Client: The target is calexcitin-2 from Neoptera: MNLSCLKSIKLLKSSLKFSLFDSSQRFCNLRGWSGDSEKVEKTRSCLLKVWDGLQSGADKDQDGQVTQDEWCAMWDEFSKNPSAPQEWQTHYMNFMFDLVDTSGDGSIDEAEFCEVCQNNGVPAAEAADAYKRFSKGGTVQVSRDEFAKYWVEFFASEDPLALGNFIFGKTSFN

The starting minibinder is: DEEKKQELLDKYIDALLELVEAKEDSDSSEEEIEEAYEELMEAAKEIRDYADENGDYEFYRDYIYLLHLYVILVQ

Structure prediction before any mutation:
């Protein structure tokens, strides 16, 4: 039995629950946003748009599910043609910006970035160094427009030293 | 090597699916969910360490694709 086939089957079952288990309230509870009804509603609207787009874009095989292979292929397609993102990918990028910008002031500061990176298992010192690299020591305001440029750069650039490579907390490759 | 990289990715995917199952199971305790989360973070660390040691940017990108899946499924 091909191990890749087994992984696709397992992910497919999670994708079934994933498509039925779309609750912005649970996401907001994990973030500690309980009690802020405006953030809960914004998050729900954004995630529904992402899910709607995923089902439309991935449903070429008509199963209503997103496998690991389909997920990776959609990001590879974006990497090859970053000027033509699917609509859900744009919504997802904006969701990610809003996720990190917890203060809601329209830019990402170092503390916000480091907190998100730590939630993803990146040590605080490494996250702080990464922020200083792509913010040029804090001299660049990391607005939504600036984040979008680094987002595209991460996916599209083949240069391992491109500043966009650091927006997920990695600071070096040997 | 490619076999080691696939093994690391599979470990991350397995840990992610276990975390999703734990969060979806109404009988799961907070401690069970925390343990699944910690296993996922350890799997992620192994991937990042391997990519760093080998200077393998493309393997790191494969991991980031899976990280986005984690964000959607769990965050």
């Amino acid at each position: 039995m091909n191990l890749s086939c087994l992984k696709s089957i397992k992910l497919l079952k999670s994708s079934l629950k994933f498509s039925l288990f779309d609750s912005s309230q649970r996401f907001c509870n994990l973030r500690g946003w309980s009690g802020d009804s405006e953030k809960v509603e914004k998050t729900r609207s954004c995630l529904l748009k992402v899910w709607d787009g995923l089902q439309s874009g991935a449903d070429k095989d008509q199963d209503g599910q997103v496998t690991q292979d389909e997920w990776c292929a959609m990001w590879d397609e974006f990497s090859k043609n970053p000027s033509a993102p699917q609509e859900w990918q744009t919504h997802y990028m904006n969701f990610m910006f809003d996720l990190v910008d917890t203060s809601g002031d329209g830019s990402i500061d170092e503390a916000e970035f480091c907190e998100v990176c730590q939630n993803n298992g990146v040590p605080a010192a490494e996250a702080a160094d990464a922020y200083k690299r792509f913010s040029k020591g804090g001299t660049v305001q990391v607005s939504r427009d600036e984040f979008a440029k680094y987002w595209v750069e991460f996916f599209a650039s083949e240069d391992p030293l491109a500043l966009g490579n650091f927006i997920f907390g990695k600071t070096s490759f040997n | 090597d490619e076999e080691k990289k696939q093994e690391l990715l599979d470990k991350y995917i397995d840990a992610l699916l276990e975390l999703v199952e734990a969060k979806e199971d109404s009988d799961s305790s907070e401690e069970e969910i925390e343990e699944a989360y910690e296993e996922l973070m350890e799997a992620a660390k192994e991937i990042r360490d391997y990519a760093d040691e080998n200077g393998d940017y493309e393997f790191y990108r494969d991991y980031i694709y899976l990280l986005h899946l984690y964000v959607i499924l769990v965050q």

Consultant: All structures and binding outcomes here are computed predictions, not laboratory measurements.

Client: What do the binder mutations D52A, I64L and L73I do?

Consultant: They are predicted to weaken binding. A52 cannot keep D52's salt bridge to target K170, and L64 reshapes a side chain that rested against target F154 and F168. L73 had no consistent contact. The design has no reliable placement, so the cause stays uncertain.

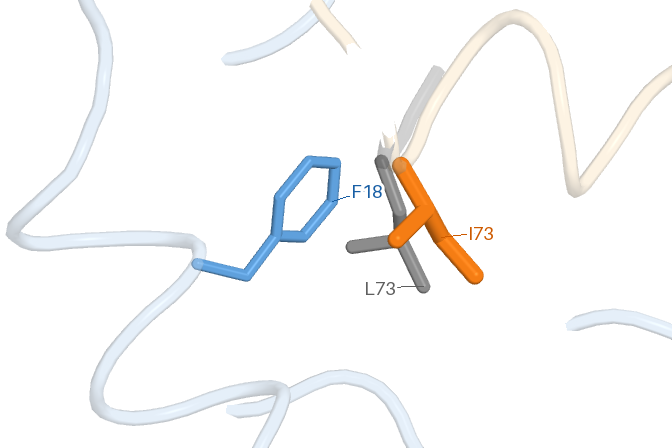
L73I overlaid on the parent's pose near target F18, with the old side chain gray, the new one orange and target residues blue. These views use one predicted model apiece and draw its polar contacts as dashes; the text counts only contacts that most of the models share.

Client: What about D10L, L17S, Y60F and I72L?

Consultant: Predicted binding is essentially unchanged, so the parent sequence stays. In helix 3, F60 keeps Y60's contacts with target F154, K170 and F173, suggesting the hydroxyl is dispensable. L72 still meets target W71 and Y92 and adds L20. In helix 1, position 10 trades target K7 for L6, while S17 only grazes I9.

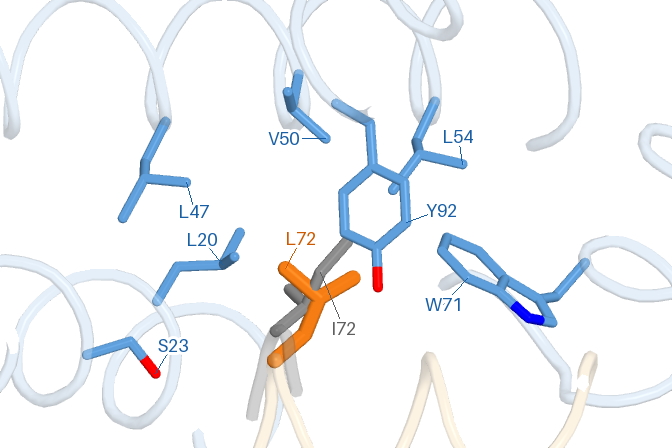
I72L among target residues including L20, W71 and Y92.

Client: And Y63P alone?

Consultant: It ranks worse, with no dependable pose. Y63 only brushed target N120, so the likelier problem is proline disrupting helix 3, which carries most of the interface.

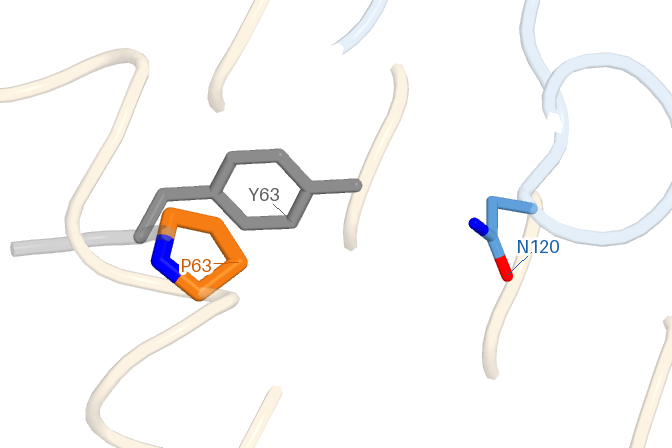
Y63P overlaid on the parent's pose beside target N120.

Client: How does H68L fare?

Consultant: It brings a large predicted gain and becomes the parent sequence. H68, in helix 3, sat among target W71, W75, Y92, W151 and F168, hydrogen bonding to Y92. L68 contacts W75, Y92, F155 and F168, with its backbone bonding to Y92. This aromatic pocket probably prefers a nonpolar side chain to a polar ring that is costly to bury.

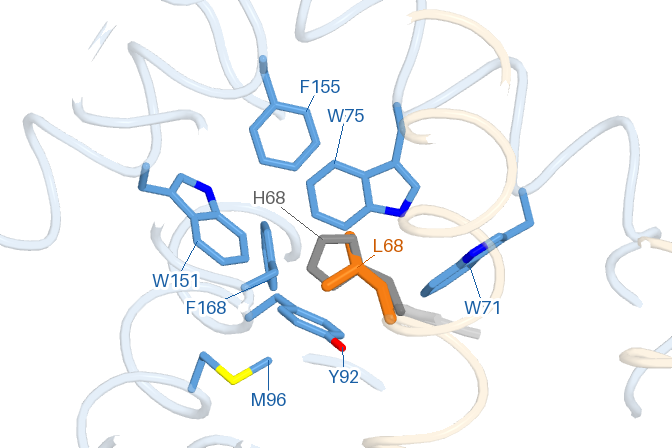
H68L surrounded by target W71, W75, Y92, M96, W151, F155 and F168.

Client: What happens with E24Y, R48K and L68I?

Consultant: The modelled interaction gets much weaker, and no pose is trustworthy. Isoleucine branches closer to the backbone than leucine and may fit the pocket poorly. But K48 could also lose R48's hydrogen bond to the target G121 backbone, so the blame cannot be assigned. E24 had no regular partner.

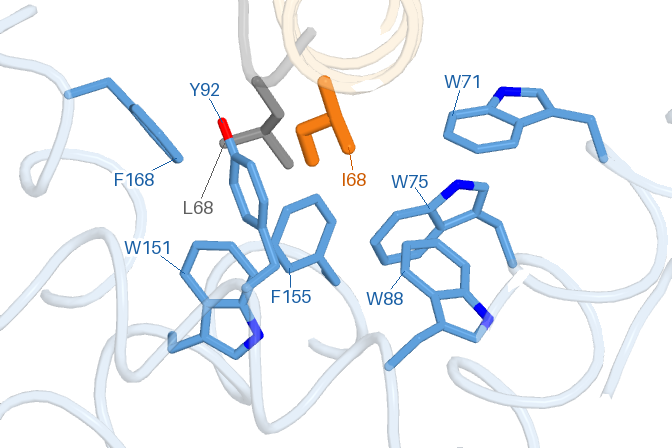
L68I with target residues including W75, Y92, F155 and F168.

Client: What of L17F, V20W, V71F and L73M?

Consultant: The design ranks level with the parent sequence and is set aside. F71 keeps V71's contact with target M96 and adds L99. F17 settles against target I9, while W20 and M73 only skim the surface. Extra hydrophobic bulk here brings no apparent net benefit.

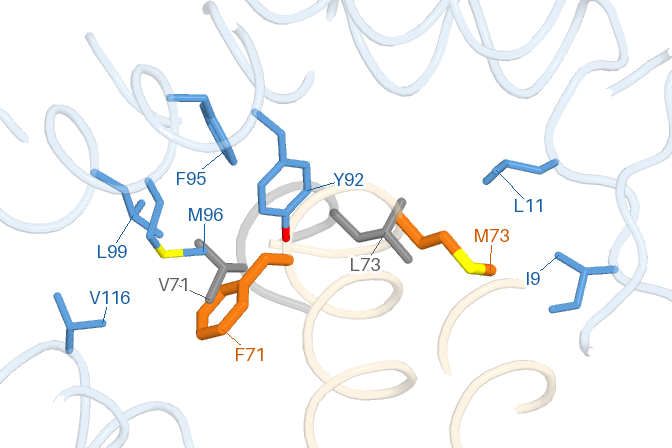
V71F and L73M near target residues including L11, M96 and L99.

Client: And L17P, R48E, D52A and Y60S?

Consultant: That is a predicted loss, and the binder shifts. E48 gives up the bond to target G121 and takes over D52's salt bridge to K170, while A52 touches F173. Little S60 meets target P160 instead of F154, K170 and F173. Losing that ring may matter, though P17 could also distort helix 1.

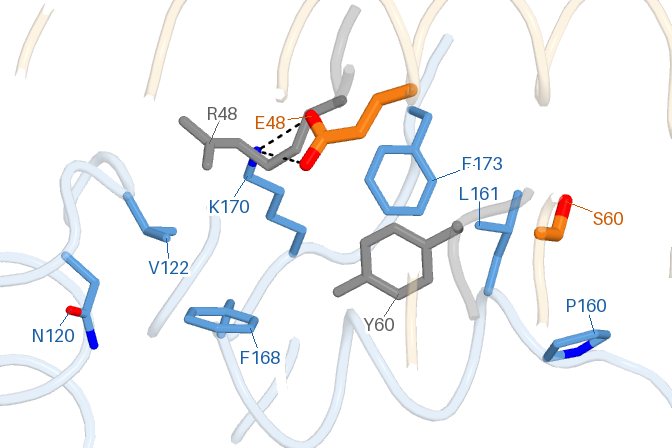
Y60S and R48E with target residues including P160, K170 and F173.

Client: What comes of E24D, R48F and Y60D?

Consultant: Predicted binding is far weaker, with no credible pose to inspect. F48 cannot donate R48's hydrogen bond to target G121, and D60 puts a short, charged group where a ring lay against target F154 and F173. Either could contribute; position 24 had no lasting contact to lose.

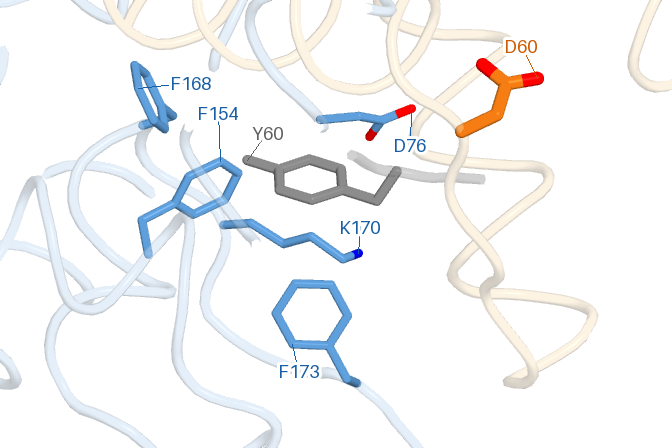
Y60D overlaid on the parent's pose near target residues including F154, K170 and F173.

Client: How about R61K, I64L and V71D?

Consultant: This design ranks much worse. R61 lay against target F154 and bonded to the F155 backbone; K61 hardly reaches either. L64 retains target F154 and F168. D71 gains a hydrogen bond to target N120 but holds a negative charge against nonpolar M96, a plausible cost, although no mutation is isolated.

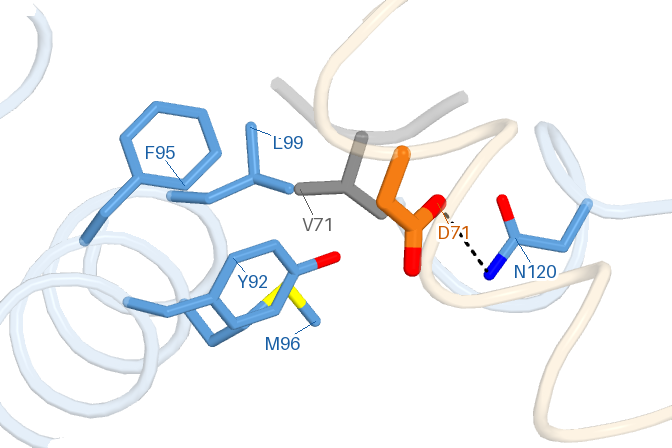
V71D near target Y92, F95, M96, L99 and N120.

Client: What does Y70F do alone?

Consultant: It leaves the modelled interaction about the same and is not kept. Y70 lightly touched target N119 and N120, and F70 just grazes N120, so the hydroxyl seems to contribute little.

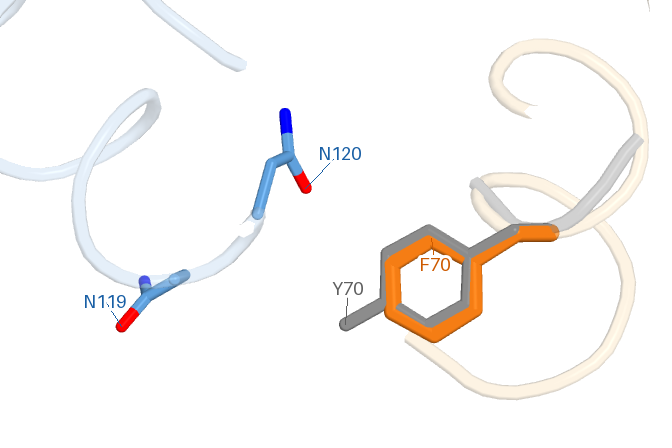
Y70F beside target N119 and N120.

Client: And L67Q, L68A and L73G?

Consultant: They give a large predicted loss and no reliable pose. A68 would leave much of the pocket at target W75, Y92 and F168 empty. Q67 also replaces a leucine lying against target N120, and G73, at a marginal contact, may loosen the helix.

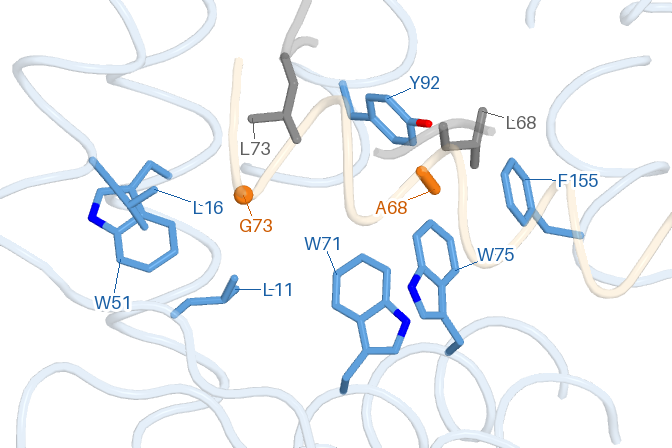
L68A and L73G with target residues including L11, W51, W75 and Y92.

Client: What about L17I, Y57L, Y65K and I72L?

Consultant: Together they are predicted to strengthen binding, and all enter the parent sequence. K65 replaces Y65's hydrogen bonds to target D76 and S79 with a salt bridge to D76, while still lying along W75. Lysine's long stem and charged tip suit that arrangement, though the credit may be shared. L57 loses the tyrosine's hydrogen bonds but stays against target N165 and F173. L72 exchanges target W51 for V50, and I17 meets I9.

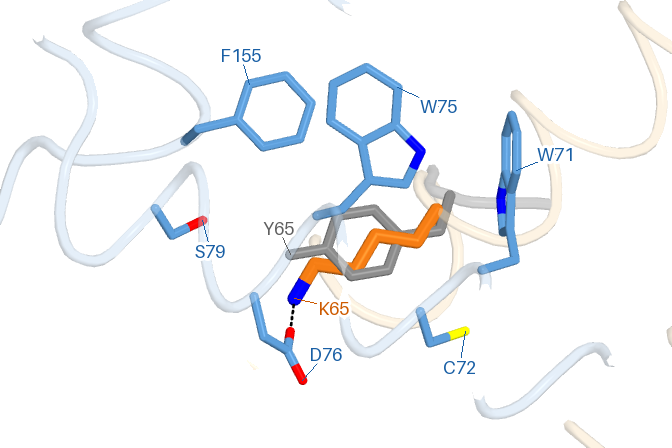
Y65K with target W71, C72, W75, D76, S79 and F155.

Client: How do I13L, E24G, Y60E and L66A fare?

Consultant: The modelled interaction becomes far weaker. L13 and A66 both lose their predecessors' contact with target Q68. E60 keeps target F154 and K170 but loses F173, and G24 gives up a faint touch on S19. Reduced packing is a reasonable explanation, and glycine may also destabilize helix 1.

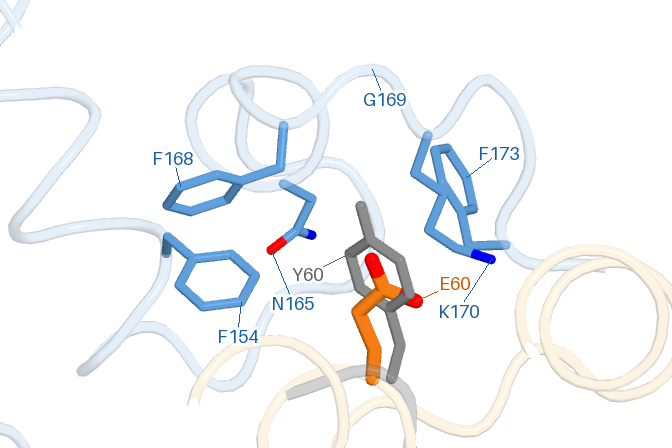
Y60E near target residues including F154, K170 and F173.

Client: And R61K, L67F and V71K?

Consultant: Predicted binding is stronger, and all three join the parent sequence. F67 keeps L67's contact with target N120 and adds F168. K71 loses target F95 but stays against M96 and hydrogen bonds to N120; unlike aspartate, lysine can offer a nonpolar stem while holding its charge farther away. K61 preserves the arginine's bonds to the target F154 and S157 backbones, losing the one to N165. Since R61K also appeared in a design that ranked much worse, the other mutations may matter more.

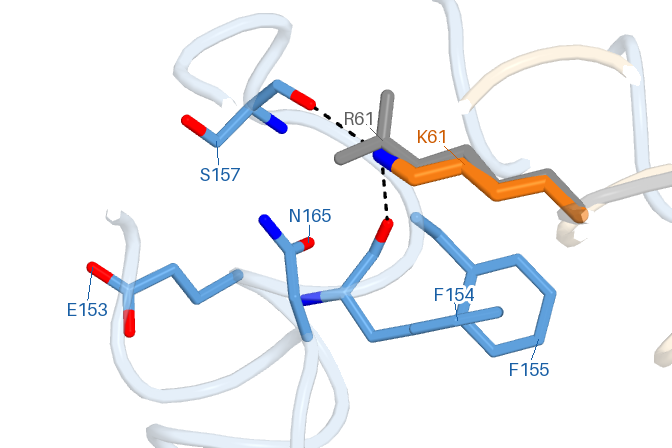
R61K with target E153, F154, F155, S157 and N165.

Client: What does Q75N do?

Consultant: It makes no appreciable predicted difference and is not adopted. Q75, the binder's terminal residue, rests on target S23 and F95, whereas the shorter N75 only brushes F27, L47 and F95. These contacts seem to count for little.

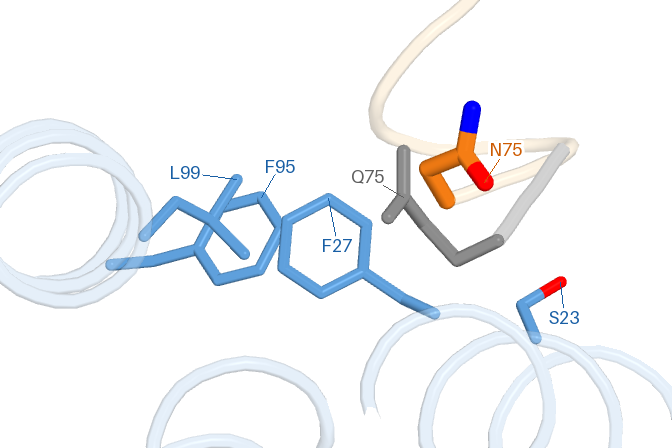
Q75N near target S23, F27, F95 and L99.

Client: Which design is best overall?

Consultant: The one carrying L17I, Y57L, R61K, Y65K, L67F, H68L, V71K and I72L. It ranks far better than the start, with a confidently predicted interface.

Its sequence is: DEEKKQELLDKYIDALIELVEAKEDSDSSEEEIEEAYEELMEAAKEIRDYADENGDLEFYKDYIKLFLLYKLLVQ

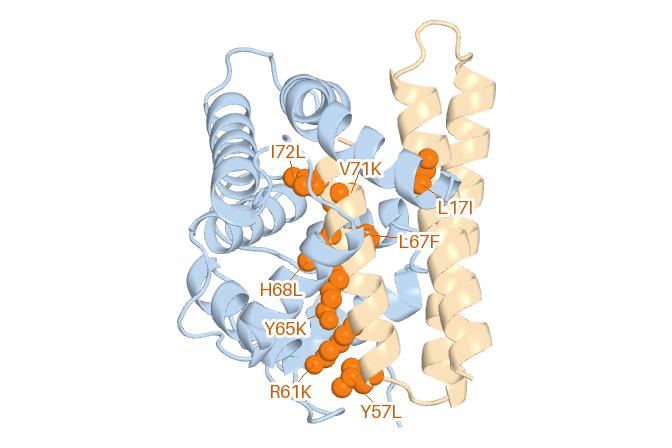
The final complex, with the target pale blue, the binder pale orange and side chains that differ from the start as orange spheres.

Client: What does this target want from a binder?

Consultant: The predictions favor an unbroken helix 3 laying hydrophobic side chains on the target's aromatic surface. The clearest preference is leucine at binder position 68, against target W75, Y92 and F168. Evidence from combined mutations also supports an aromatic ring at 60, isoleucine at 64, phenylalanine at 67 and aliphatic residues at 57 and 72. Around these, the best design has K65 pairing with target D76, K71 reaching target N120, and R48 and D52 holding target G121 and K170.

The predictions argue against proline within helix 3 and, less directly, against small or acidic residues at 60, aspartate at 71, alanine or isoleucine at 68, and losing the binder's I13 and L66 contacts with target Q68.